Interviewer: The target is a putative PIN-domain nucleic-acid-binding protein from the Rhizobium/Agrobacterium group.

Target sequence: MIIFDTNVLLRASLDDDSRQSRIAQKYLAEADQIVIPLYAFCEFVWVMSRSYKLRRETVVSSVLRLTNAGNVICNEEAVEAGLAFFAEGGDFADGVIEFEGRKLGGDTFATFDKEAASIIRAKGRDCLLLDAN

Starting nanobody, numbered sequentially: QVQLQESGGGLVQPGGSLRLSCAASGSSISNYIVGWYRQVPGKERELVATIFSDGSTLFADSARGRFTISRGNAKNTVYLQMNNLKPEDTAVYYCWSYRMGSGRRETWGQGTQVTVSS

The two are predicted to dock like this:
């Protein structure tokens, strides 16, 4: 089983006709099984949305194309949690963090980020907004 | 296995509205990610709208403010309400679903034509 780092994942998804892009796409298409860790997805989404300034729907479509690949293994529930957060305008990683925390028995997300708190509360979950002045 | 059937497409004037339906059979789609893609001949399908299992929604920039997506739980159906339609919205619209977990993860409908023309 092959583990993709974030850069390999970006080269496979951006299809920029580079040598690295063609190599990454070949491995994605032909490898028996590929593992994509949650942290790689978090970096992937951040780079695509903030560095490449891709539209949210393009980023979501790219993530779902990867998770739908028959040879890709990932934590799909955590990825969906990140995508749902991202869809509401939040940070993908915060959705993943809050999901993972709940799986470990946490029930209250603590954050300094007003937008993250708003998103979590709109989903009906407890959130402690720190430094709320 | 879930199966998806789109309906509600047709010919409409610019500025008009259509409501697309995606009826699911075989399994409940309440916990699925469900979306709408559209395709113009010779181009790849593009994401238009998505509704996540928790009810969160996402729209392409071209659709934001004009389209809404919702679930009809009692009818196992997802709706795409399209308002203020423009000629560039002309495409075949596909319902798409994604099931988490094992087995076949995505399912596509057969498509419904939307034509916006004066």

Designer: All structures and binding outcomes here are computed predictions, not laboratory measurements.

Interviewer: What does I33W do in the nanobody's CDR1?

Designer: Computed binding goes down. I33 rests against the target's E80, but with tryptophan there the complex has no reliable pose, so no contacts explain the drop.

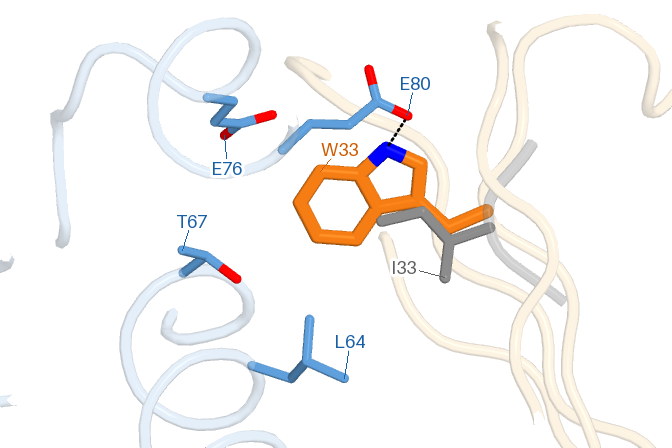
I33W near target L64, T67, E76 and E80, with the old side chain gray, the new one orange and target residues blue. Only one of the repeated predictions is pictured each time, with dashes for its possible hydrogen bonds; a bond that most other predictions lack is treated as absent in the text.

Interviewer: And G101T, in CDR3?

Designer: Computed binding is about level, so the starting design stays. Glycine's backbone hydrogen-bonds to target E76, which threonine only grazes. The binder's M100 gains contact with target T67, possibly compensating.

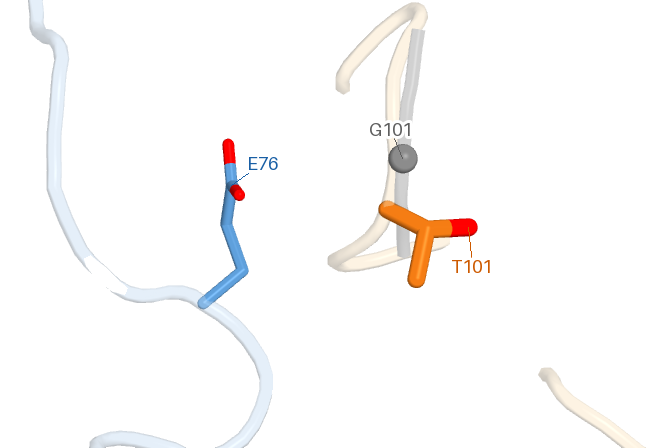
G101T beside target E76.

Interviewer: How about L58F in CDR2 with S102A in CDR3?

Designer: The pair comes out ahead in the prediction and becomes the current lead. Phenylalanine meets the same target residues as leucine, R56, E57, V60 and A87, and may cover their nonpolar surfaces more fully. Nearby, the binder's L47 shifts from target E57 to V60 and S61. Position 102 has no stable contact either way, but neither substitution can be credited alone.

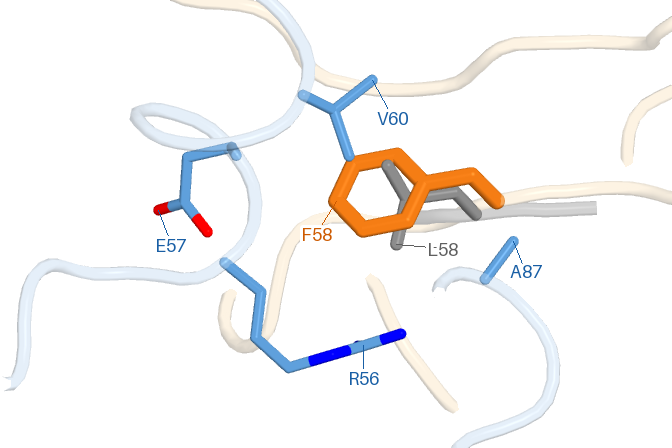
L58F among target R56, E57, V60 and A87.

Interviewer: What happens with Y98F in CDR3?

Designer: Computed binding goes down sharply. The ring still lies against target T67 and N68, but hydrogen bonds to E76 and the T67 backbone vanish with the hydroxyl. This spot seems to need a polar group.

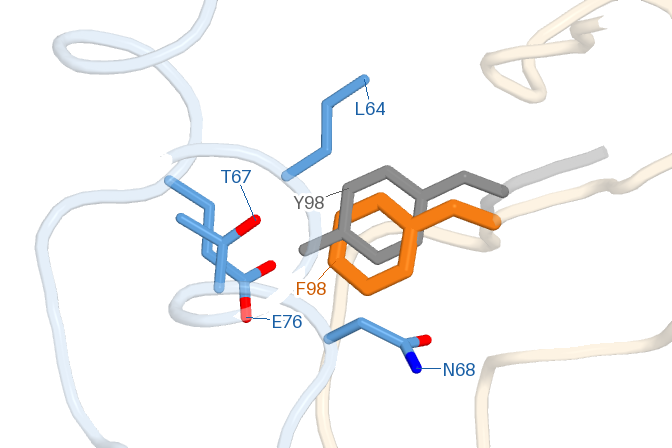
Y98F with target L64, T67, N68 and E76.

Interviewer: And F58E?

Designer: It comes out far behind in the prediction. The binder adopts another pose, where glutamate forms a salt bridge with target R65. A negative charge probably suits the ring's former site poorly, beside the target's nonpolar V60 and acidic E57.

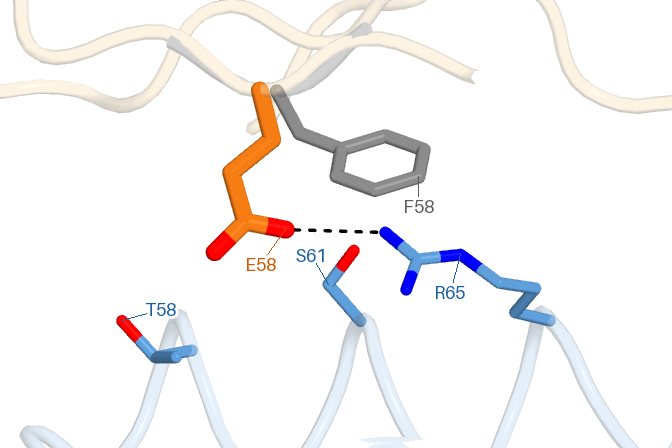
F58E with target T58, S61 and R65, the two binders superimposed.

Interviewer: What about M100S in CDR3?

Designer: Computed binding goes down. Methionine reaches both E76 and E80 on the target, while serine reaches only E76. A longer side chain can lie along the carbon stems of glutamates, which may be the advantage here.

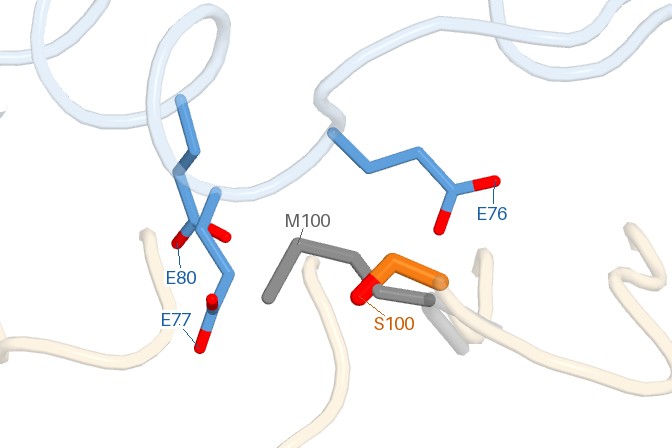
M100S near target E76, E77 and E80.

Interviewer: How does F58Y fare?

Designer: Far behind in the prediction, with no dependable pose. Phenylalanine's site around target V60 and A87 may lack room or a partner for the added hydroxyl, though there are no new contacts to confirm that.

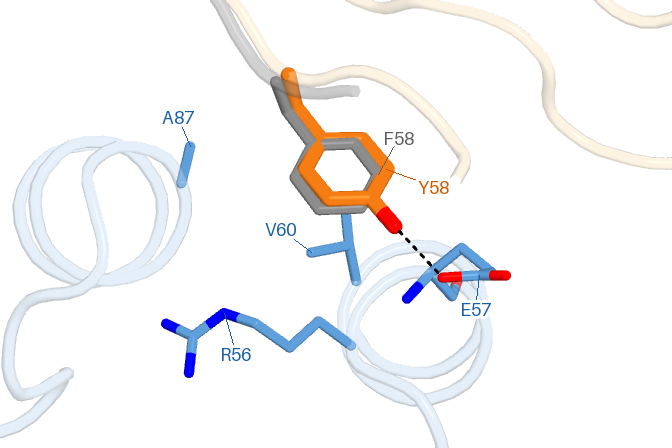
F58Y with target R56, E57, V60 and A87.

Interviewer: What does I33W do on the current lead?

Designer: Computed binding goes up, and this variant takes over as the current lead. Isoleucine touches only target E80, whereas tryptophan spans L64, T67 and E80 and hydrogen-bonds to E80. Its broad ring and NH group plausibly suit this mixed nonpolar and acidic surface. The binder's Y37 also gains a hydrogen bond to target S61, while its D54 loses a salt bridge to target K123.

The same substitution lowers computed binding in the starting design, so its effect apparently depends on L58F, S102A or both.

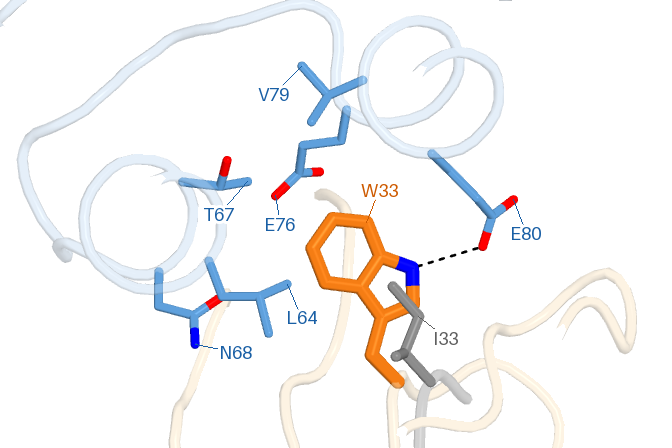
I33W with target L64, T67, N68, E76, V79 and E80.

Interviewer: And F52L, in CDR2?

Designer: Computed binding goes down steeply, and the pose becomes uncertain. Phenylalanine sits against target E80 and L83. Leucine is also hydrophobic, so the ring's size or flat shape may matter.

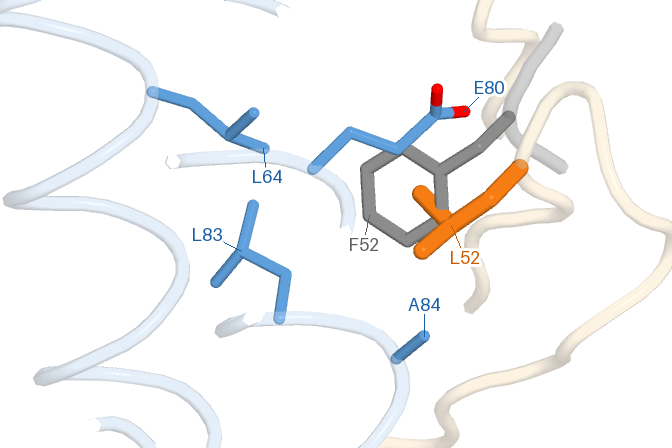
F52L near target L64, E80, L83 and A84.

Interviewer: What about W33I together with S56G in CDR2?

Designer: That variant comes out far behind in the prediction. Isoleucine keeps contact with target E80 but gives up the hydrogen bond, along with L64 and T67. Glycine loses serine's contact with target A84 and its hydrogen bond to K123. Either substitution could contribute.

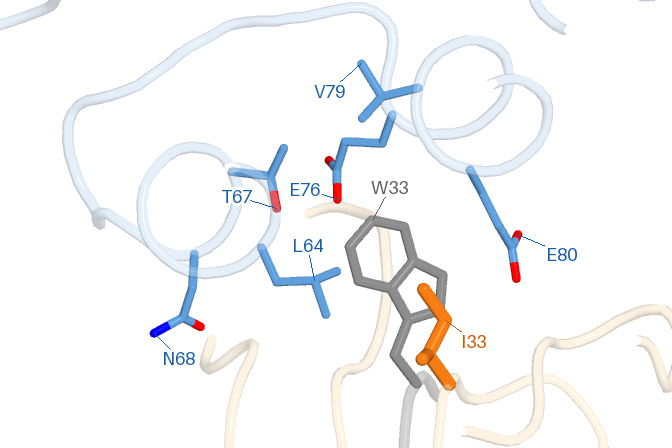
W33I with target L64, T67, N68, E76, V79 and E80.

Interviewer: How does G101T do on the current lead?

Designer: Here computed binding goes down a long way. The backbone hydrogen bond to target E76 disappears, and the binder's W33 loses contact with target T67. The starting design tolerates losing that bond, so perhaps the current lead leaves the loop less freedom to accommodate a branched side chain.

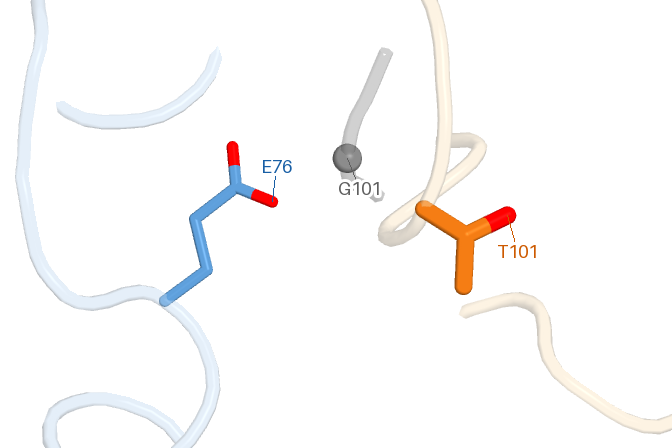
G101T alongside target E76.

Interviewer: And F52R?

Designer: The prediction puts it far behind, without a trustworthy pose. Arginine could in principle pair with target E80, but it replaces a ring that also covers the hydrophobic L83. As with leucine, losing that ring may be the problem.

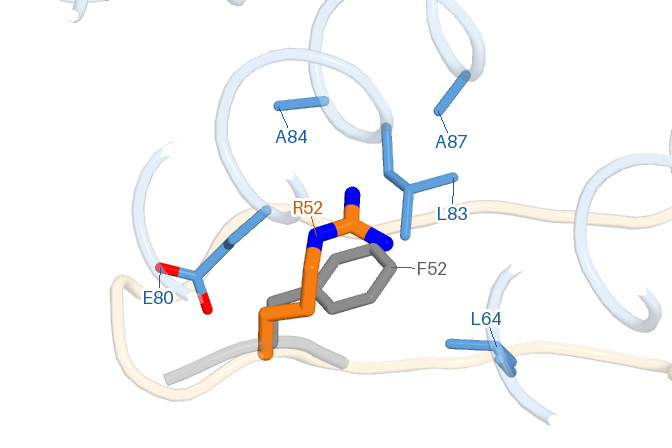
F52R overlaid on the earlier design's pose, with target L64, E80, L83, A84 and A87.

Interviewer: What does Y32N do in CDR1?

Designer: It comes out ahead in the prediction and is now the current lead. Neither residue touches the target consistently, and the binder's Y98 even loses its packing against target T67. The contacts don't explain the gain, though an indirect effect on the loop carrying W33 is possible.

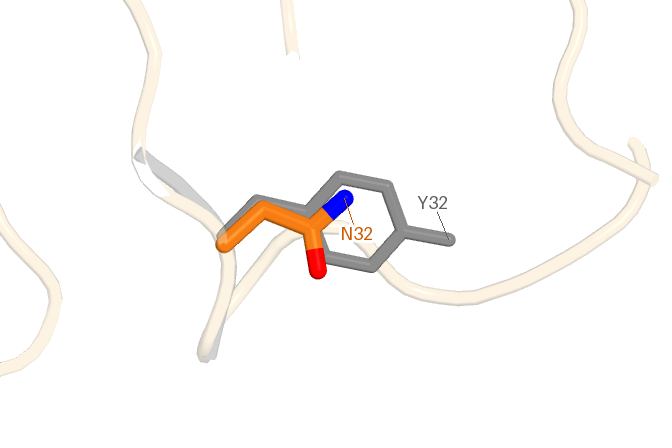
Y32N, with no target residue close enough to draw.

Interviewer: What about W33K with F52K?

Designer: Computed binding goes down heavily, and no convincing pose emerges. Both rings border target E80, but they also cover L64 and L83 between them. Lysines offer opposite charge to E80 yet probably replace that coverage poorly. Their separate effects are unknown.

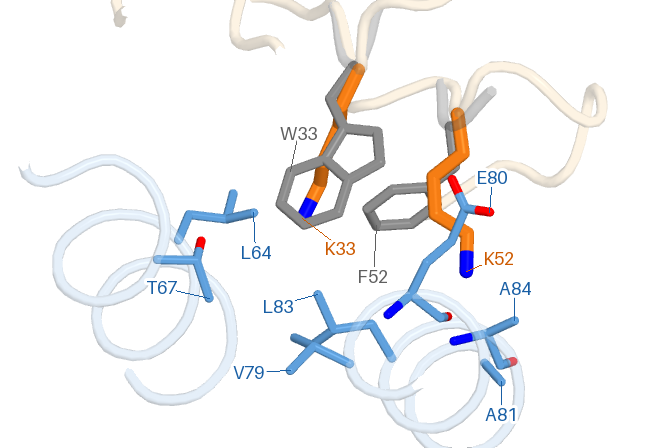
W33K and F52K overlaid on the earlier design's pose, with target L64, T67, V79, E80, A81, L83 and A84.

Interviewer: And F58M with Y98H?

Designer: Together they come out far behind in the prediction. Methionine keeps target E57, V60 and A87 but loses R56. Histidine hydrogen-bonds to target N68 and E76, while the bond to the T67 backbone passes to the binder's R104. With polar contacts largely preserved, the missing phenylalanine is a plausible cause, but this variant cannot separate the two.

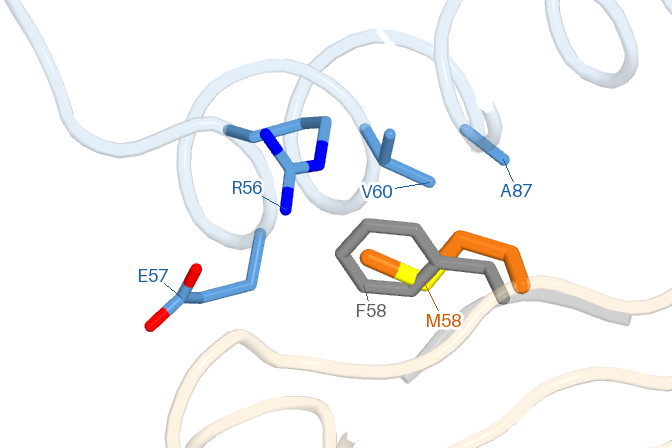
F58M beside target R56, E57, V60 and A87.

Interviewer: How does R104P fare in CDR3?

Designer: Computed binding goes down. Arginine only brushes target G70, and proline makes no lasting contact, so direct contacts explain little. Proline may constrain the loop, or the positive charge may be useful near target E76.

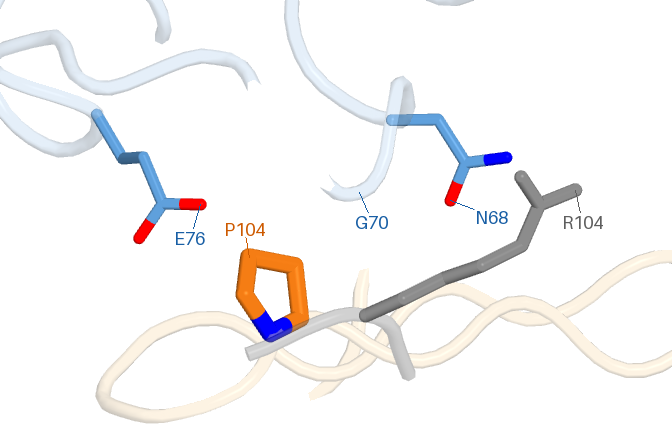
R104P near target N68, G70 and E76.

Interviewer: And Y98N?

Designer: Computed binding is essentially unchanged, and the current lead keeps tyrosine. Asparagine gives up the hydrogen bonds to target E76 and the T67 backbone but makes one to N68, while the binder's R104 picks up the T67 backbone. That rearranged network may explain why asparagine is tolerated where phenylalanine is not.

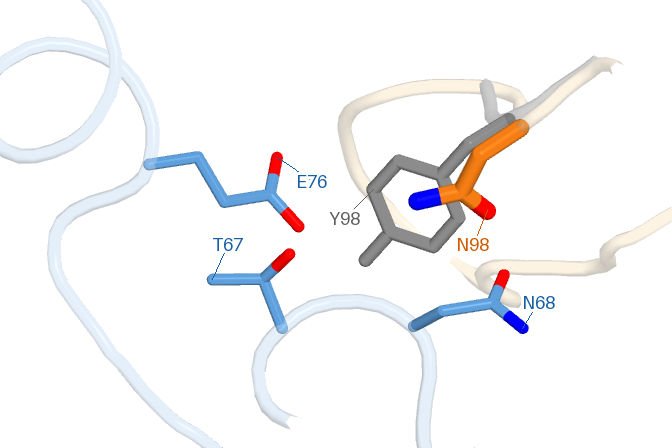
Y98N with target T67, N68 and E76.

Interviewer: Which design is best overall?

Designer: The one carrying Y32N, I33W, L58F and S102A. It comes out far ahead of the start in the prediction, with a confidently modelled interface.

Its sequence: QVQLQESGGGLVQPGGSLRLSCAASGSSISNNWVGWYRQVPGKERELVATIFSDGSTFFADSARGRFTISRGNAKNTVYLQMNNLKPEDTAVYYCWSYRMGAGRRETWGQGTQVTVSS

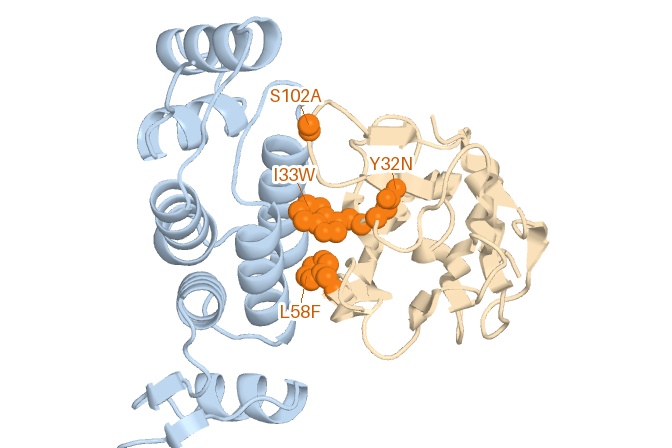
The final complex, with the target pale blue, the binder pale orange and side chains that differ from the start as orange spheres.

Interviewer: What does this target want from a binder?

Designer: The predictions favor three aromatic residues against its helices: F58 over target R56, E57, V60 and A87; F52 against target E80 and L83; and, with F58 and A102 present, W33 across target L64, T67 and E80.

In CDR3 they favor a hydrogen-bonding side chain at 98, tyrosine or asparagine, facing the target's T67, N68 and E76. They also prefer methionine to serine at 100, and glycine at 101, whose backbone bonds to target E76. Asparagine at 32 helps without any clear contact.

They argue against glutamate or tyrosine at 58, leucine or arginine at 52, phenylalanine at 98 and proline at 104. Although the target's surface is rich in glutamates, trading the binder's rings for positive charges lowers predicted binding.